Designing a minibinder for ribonuclease VapC

The starting design is a 63-residue minibinder that lays two helices and a C-terminal tail against its target, ribonuclease VapC from Actinomycetota.

Target sequence: MIVVDASAAVHLALRDALPRLGPHDAVAPSLLWSETTSAIRHLAWRGDLEQELAERTVRALAEAPIRREPPSSLSLDALRVAARLGWVRTYDAEYLALAERLEVPLLTLDARLSRTARELVGLVPPDSI

Starting design: SWWRDFQELQPEATAEAEAAAEAESRSSGGKLTSRQRQIVQLRALLKVLKREAEAAGEPTGIR

Structure prediction before any mutation:
């Protein structure tokens, strides 16, 4: 079982590689789908993606083999993680809080989040996916 | 691998990301958020994907 963040999920989506998550029992906070849709919209708004590719990418994420964790049970844990780390924002802390609760590693391509996750919960080697 | 070419281009993508971040920070007075870093990294990936599609002669929805 692994937790997947938006950086990894969008990369997998754009590489047409989301099905590779199937054997890994991937899970994420419900925030993942909002965050990835927003990231894809930003790319399209900047003119980097045609609308058709943006829509296919969002649909692929909606259909991906990633289990959704309900947000109501995670908010307090995310607040506590953010406070412990000195973070103003709780969004990255939701991924860490879920990984910590489940005692599973995080898959992320964000270098800053990777450094924190390595010490708290462990990392999924991207080569293993 | 699905991320190998991204990793090999990461130093260049990171430098481009940091330069864009500094330009935006001066105008906004703040640091880049996690979202802004993500967008810059994804744009670097799109450059790789576009180059791969062009080398293969394949159409892409990347501009």
């Amino acid at each position: 079982m692994i937790v997947v963040d938006a950086s990894a999920a969008v990369h997998l989506a754009l590489r047409d590689a989301l099905p590779r998550l199937g054997p890994h029992d991937a899970v994420a906070p419900s925030l993942l789908w909002s965050e990835t849709t927003s990231a894809i919209r930003h790319l399209a708004w900047r003119g980097d993606l045609e609308q058709e590719l943006a829509e296919r990418t969002v649909r692929a994420l909606a259909e991906a083999p990633i289990r959704r964790e309900p947000p109501s049970s995670l908010s307090l844990d995310a607040l506590r993680v953010a406070a412990r780390l000195g973070w103003v924002r709780t969004y990255d802390a939701e991924y860490l809080a879920l990984a910590e609760r489940l005692e599973v590693p995080l898959l992320t391509l964000d270098a800053r989040l990777s450094r924190t996750a390595r010490e708290l919960v462990g990392l999924v080697p991207p080569d293993s996916i | 691998s699905w991320w190998r070419d991204f990793q090999e281009l990461q130093p260049e993508a990171t430098a481009e990301a940091e330069a864009a971040a500094e330009a935006e920070s001066r105008s906004s007075g703040g640091k880049l958020t996690s979202r802004q870093r993500q967008i810059v990294q994804l744009r670097a990936l799109l450059k790789v994907l576009k180059r791969e599609a062009e080398a293969a002669g394949e159409p892409t929805g990347i501009r």

Target residues are always labelled as such; all others belong to the binder. On the first helix, W2 and W3 rest against target L109 and P126. The second helix presents I39, L42, L45, L46 and L49 to a largely nonpolar surface that includes target V10, L14 and L43, while R37, R43 and E52 form salt bridges around it. The tail pairs its backbone with that of target D48 and E50.

All structures and outcomes here are computed, and none is confirmed by experiment. Each trial alters the best design so far, called the template, and is compared with it.

Q: Is S25G predicted to be affinity-enhancing, affinity-reducing or affinity-neutral?

A: Affinity-enhancing in the prediction, so it enters the template. Position 25 lies in the loop between the helices and has no stable contact with the target before or after. Elsewhere, F6 gains contact with target L109, Q38 hydrogen-bonds to target E35, and W2 trades several contacts for one with target D127. Glycine's flexibility may let the helices settle differently.

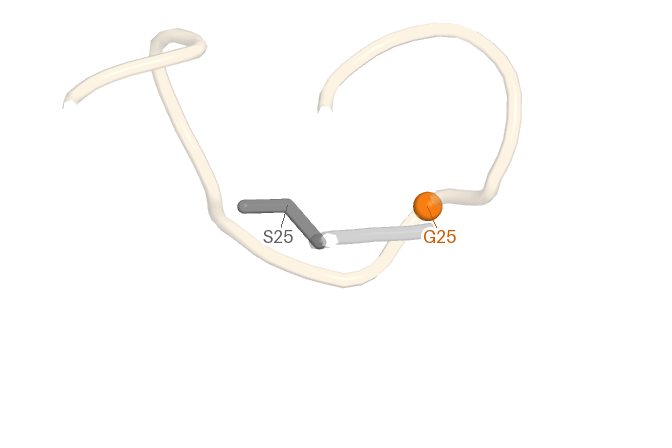
S25G, with the old binder overlaid on the new pose and no target residue near enough to draw; close-ups show old side chains in gray, new ones in orange and target residues in blue. Each close-up shows one of several predicted models, with close polar atoms joined by dashes; the text follows the consensus of the predictions, so the two can differ.

Q: Do W3Q and R37K together cost us anything in binding?

A: Yes, a great deal of predicted binding is lost, and the template stays. On the first helix, Q3 hydrogen-bonds to the backbone of target P126 but lacks the tryptophan's contact with target L109. On the second, R37 sits near the like charge of target R112 in this template, and K37 finds no lasting partner. Losing the broad aromatic ring is a plausible cause, though the two changes are not separated.

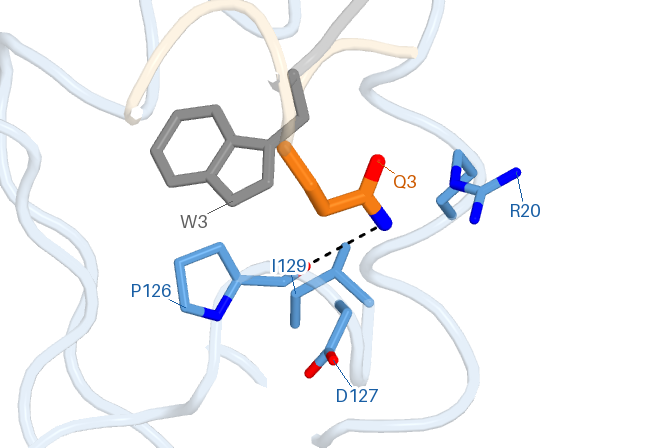
W3Q, with the old binder overlaid on the new pose, beside target R20, P126, D127 and I129.

Q: Does G61L leave binding intact?

A: Yes, modelled binding is essentially untouched, and the template keeps glycine. Leucine preserves the tail's backbone hydrogen bond to target E50 and adds packing against target E50, E52 and L53, while R63 gains a salt bridge to target E50. The extra contacts bring no evident benefit.

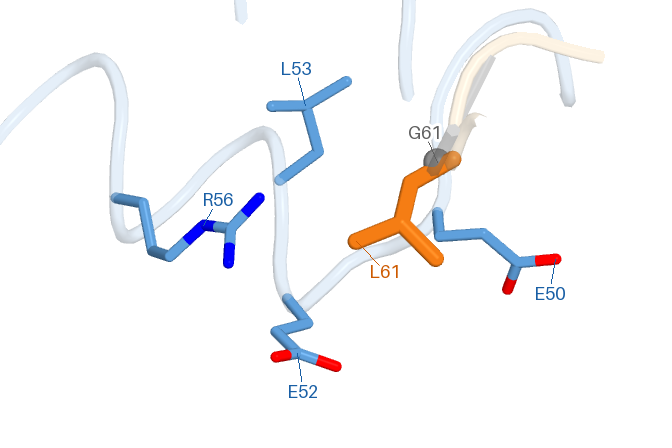
G61L beside target E50, E52, L53 and R56.

Q: Would you keep the I39F variant or drop it?

A: Drop it; predicted binding suffers. I39, on the second helix, lies against target H42 and L43, and phenylalanine also reaches target R46. Other contacts appear, but the hydrogen bonds from Q38 to target E35 and from Q41 to target D110 disappear. The larger ring may nudge the helix out of its preferred position.

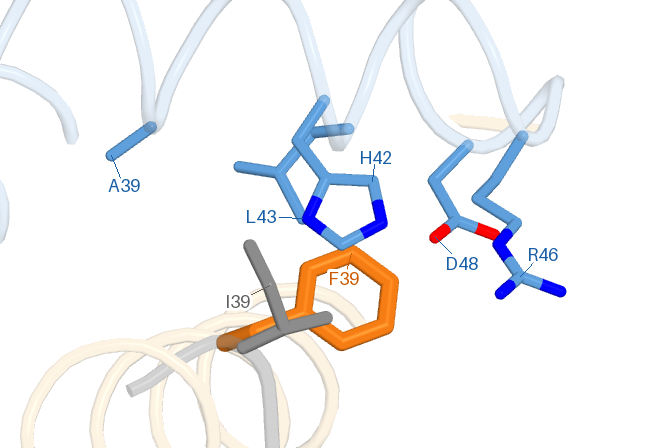
I39F among target A39, H42, L43, R46 and D48.

Q: How is the thermodynamic favourability of binding affected by Q38I with Q41N?

A: It is predicted to go up, and both second-helix changes join the template. Position 38 exchanges a hydrogen bond to target E35 for packing against target A6 and E35. The shorter N41 retains the hydrogen bond to target D110, and Q10 gains one to the backbone of target L109. A nonpolar side chain may suit the surface around target A6, but either change could be responsible.

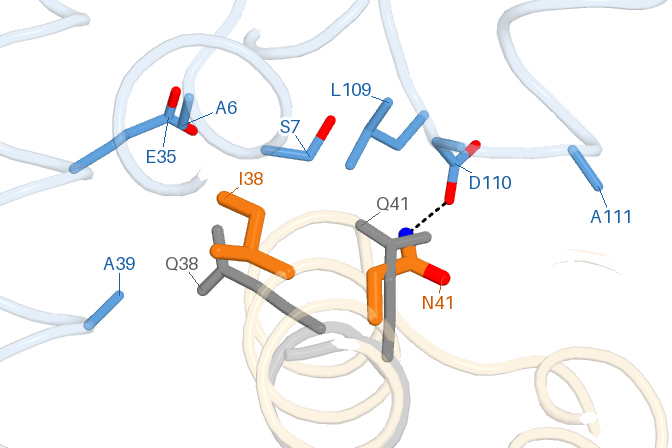
Q38I and Q41N with nearby target residues, including A6, E35 and D110.

Q: Tell me what R37D does to affinity for the target.

A: It sharply lowers predicted affinity and is discarded. In the current template, R37 forms salt bridges from the second helix to target D92 and D110, despite lying near target R112. Aspartate pairs with target R112 instead, but puts negative charge beside target D110, which also loses its hydrogen bond from N41. The two acids appear to matter more here than the neighbouring arginine.

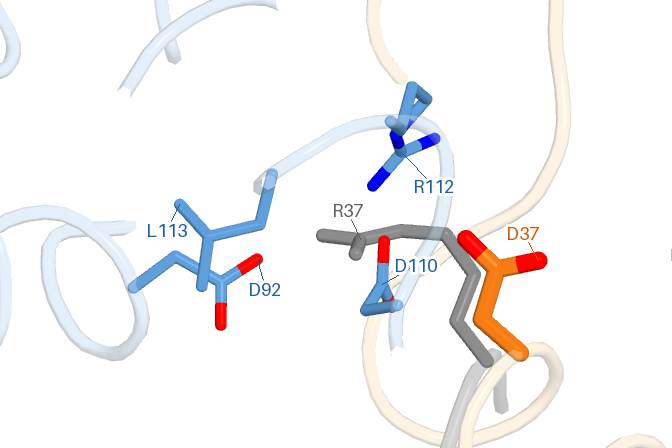
R37D beside target D92, D110, R112 and L113.

Q: On the present template, is G61L affinity-enhancing, affinity-reducing or affinity-neutral?

A: Affinity-neutral as modelled, so glycine stays. Leucine again keeps the backbone hydrogen bond and lies against target E50, E52 and L53. The repeat suggests that covering this partly acidic patch with a nonpolar side chain offers little.

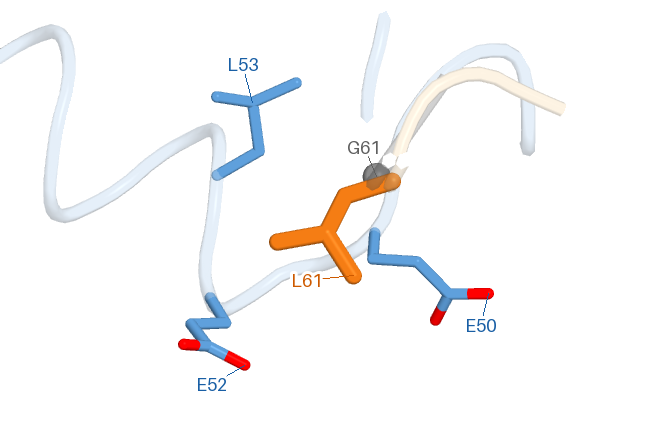
G61L alongside target E50, E52 and L53.

Q: Does T14E cost us anything in binding?

A: No cost; predicted binding holds, though the change is not adopted. T14, on the first helix, has no consistent target partner. Glutamate comes near the like charge of target D110, perhaps with enough exposure to water to soften the repulsion.

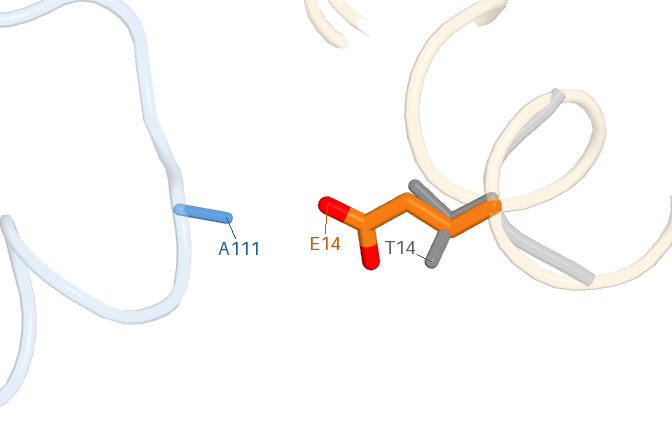
T14E near target A111.

Q: Do W2L and I38D leave binding intact?

A: No, they severely impair computed binding, and neither is kept. On the first helix, L2 finds new neighbours but gives up the tryptophan's contacts with target R15, L109 and D127. On the second, D38 loses contact with target A6 and sets its carboxylate beside target E35. Both the missing ring and charge repulsion could contribute.

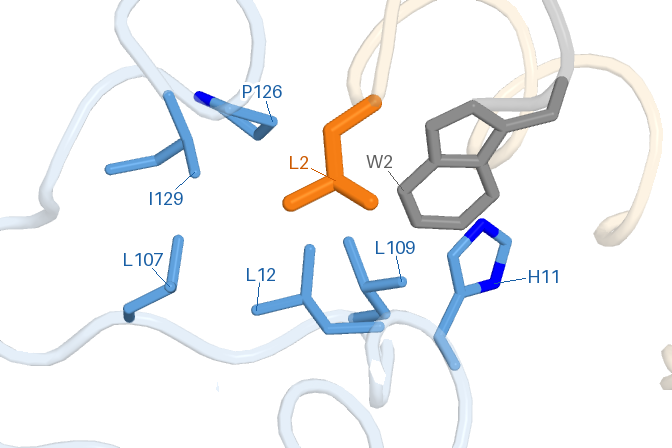
W2L, with the old binder overlaid on the new pose, among target H11, L12, L107, L109, P126 and I129.

Q: Would you keep or drop a variant carrying L32Y, L46V and R63T?

A: Drop it; predicted binding suffers badly. In the template, loop residue L32 only grazes target R112, L46 on the second helix meets target L43 and L49, and R63 lies along target G47, D48 and E50. The variant cannot be placed reliably on the target, so there are no new contacts to explain the loss or single out a change.

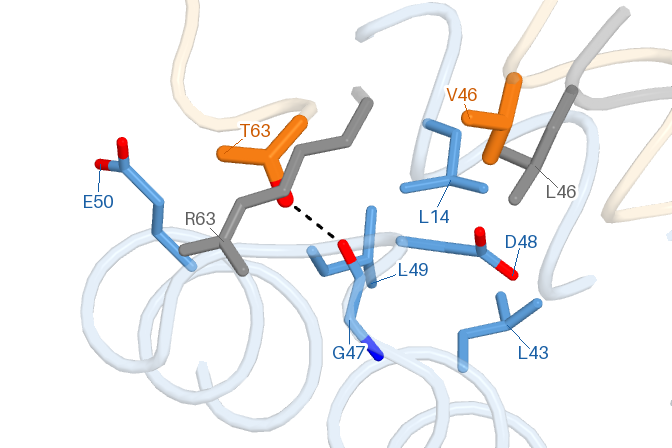
R63T and L46V with target L14, L43, G47, D48, L49 and E50.

Q: How is the thermodynamic favourability of binding affected by R37A?

A: It is predicted to go down, so arginine stays. Alanine loses both salt bridges and only brushes target D110, while I38 loses contact with target A6. The penalty is smaller than for R37D, consistent with alanine removing an attraction without adding repulsion from the target's acids.

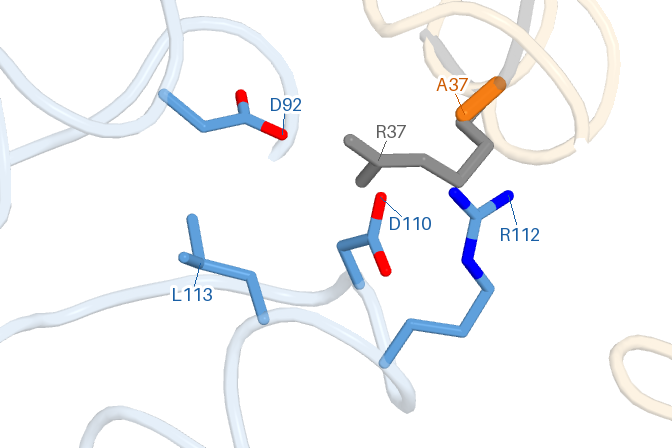
R37A beside target D92, D110, R112 and L113.

Q: Tell me what R35S, I38L and E58V together do to affinity.

A: They raise predicted affinity, and all three enter the template. On the second helix, L38 keeps contact with target A6 and E35 and extends to target S7 and A39. S35 skims target Y91, where R35 has no settled contact, and tail position 58 has no steady partner either way. A better fit for leucine is the most visible explanation, but the trial does not isolate it.

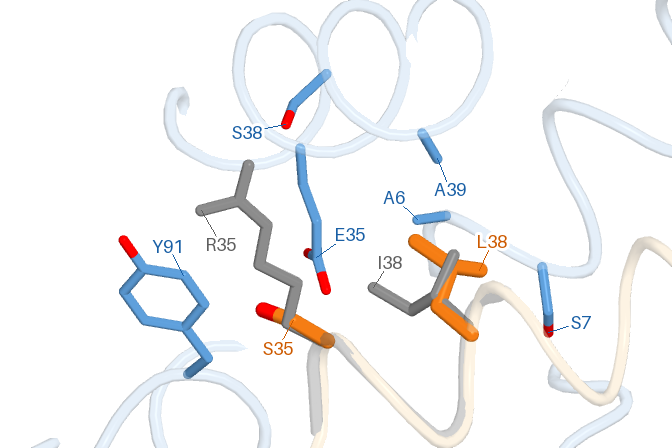
I38L and R35S with target A6, S7, E35, S38, A39 and Y91.

Q: Categorise L32K with R43K: affinity-enhancing, affinity-reducing or affinity-neutral.

A: Affinity-reducing in the prediction, so the template stands. From the second helix, R43 lies against target L43 and R46 and forms a salt bridge with target D48. Lysine loses these interactions yet remains near the positive charge of target R46. Loop position 32 still only grazes target R112, and R37 loses its packing against target D110. Arginine's reach may matter at 43, although L32K could share the blame.

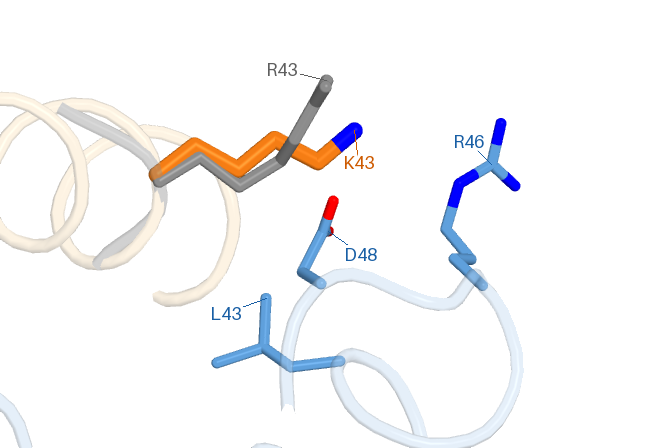
R43K beside target L43, R46 and D48.

Q: Does R63N cost us anything in binding?

A: No cost is predicted, nor any gain, so R63 remains. At the tail's end, asparagine replaces packing against target G47 and E50 with a hydrogen bond to the backbone of target G47. The backbone pairing with target D48 survives, and may matter more than the side chain.

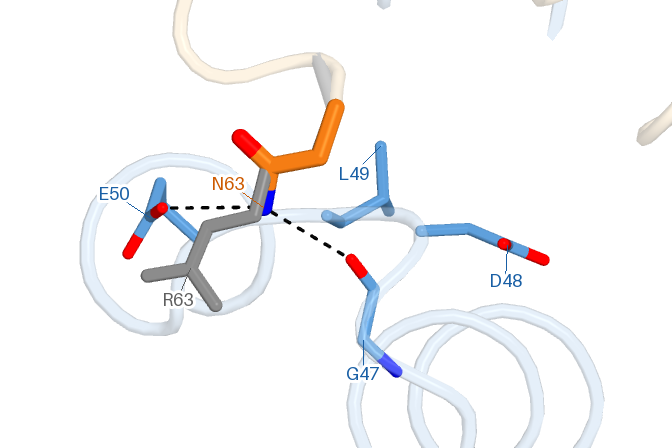
R63N alongside target G47, D48, L49 and E50.

Q: Does S35N leave binding intact?

A: Yes, expected binding is essentially the same, and the template keeps serine. Early in the second helix, S35 skims target Y91, and asparagine makes similarly faint contact with target E35 and Y91. Neither small polar side chain seems to contribute much directly.

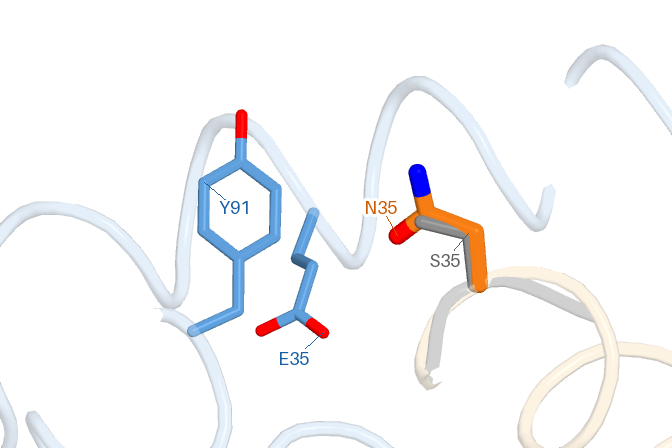
S35N near target E35 and Y91.

Q: Would you keep the L32W variant or drop it?

A: Drop it; modelled binding suffers. Both loop side chains scarcely reach target R112, so their own contacts do not explain the result. Elsewhere, R37 loses packing against target D110, as in the trial containing L32K, and R43 loses it against target L43. L32 may help position the second helix.

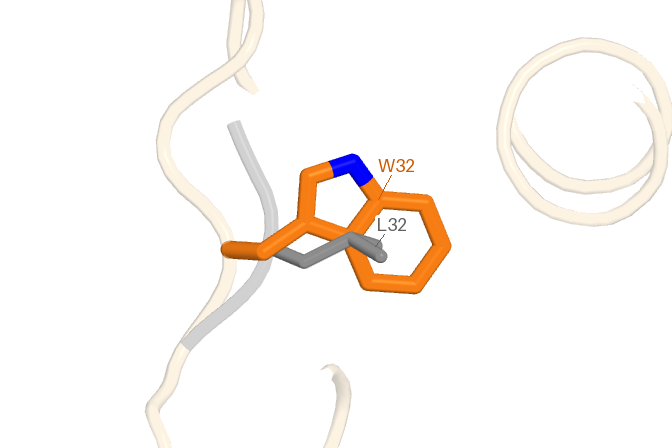
L32W, with no target residue near enough to draw.

Q: How is the thermodynamic favourability of binding affected by W3P, E52D and G61A?

A: It is predicted to fall steeply, and none is carried forward. P3 touches target D127 but loses target L109 and P126, and the shorter D52 on the second helix loses the salt bridge to target R15. Q10 and N41 also lose their hydrogen bonds to the target. A61 preserves the tail's backbone bond and touches target E50 and L53. Since leucine is tolerated at 61, the other two changes are the likelier causes.

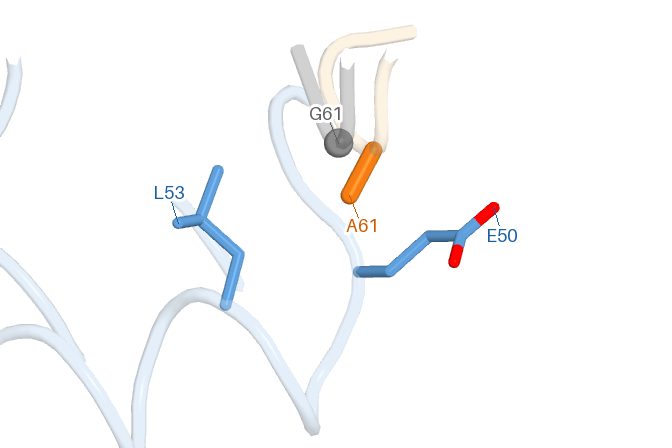
G61A beside target E50 and L53.

The best design overall is the template formed by adding R35S, I38L and E58V. Relative to the start it carries S25G, R35S, Q38L, Q41N and E58V, and its predicted binding is far better, with a confidently modelled interface.

Final design: SWWRDFQELQPEATAEAEAAAEAEGRSSGGKLTSSQRLIVNLRALLKVLKREAEAAGVPTGIR

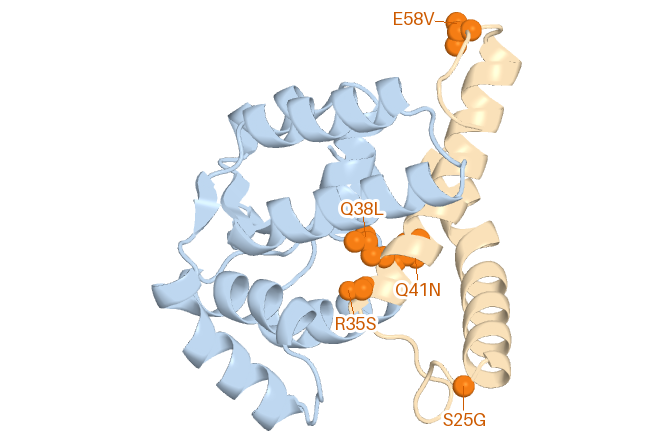
The final complex, with the target in pale blue, the binder in pale orange and side chains that differ from the start as orange spheres.

The predictions favour a nonpolar second-helix face, made of L38, I39, L42, L45, L46 and L49, over the surface around target A6, V10, L14, A39 and L43. Beside it, the clearest single preference is for arginine at 37, facing target D92 and D110, with N41 also hydrogen-bonding to target D110. The favoured design retains W2 and W3 against target L109 and P126, R43 against target D48, and E52 against target R15, although the evidence for these, as for position 38, comes from combined changes.

The predictions also favour glycine at 25 and leucine at 32 in the connecting loop, despite their distance from the main contacts. The tail tolerates the tested single changes, which preserve its backbone hydrogen bonds. The things to avoid are an acid or alanine at 37, aromatic bulk at 32 or 39 and, less certainly, an acid at 38, the loss of either tryptophan, or shorter side chains at the salt bridges.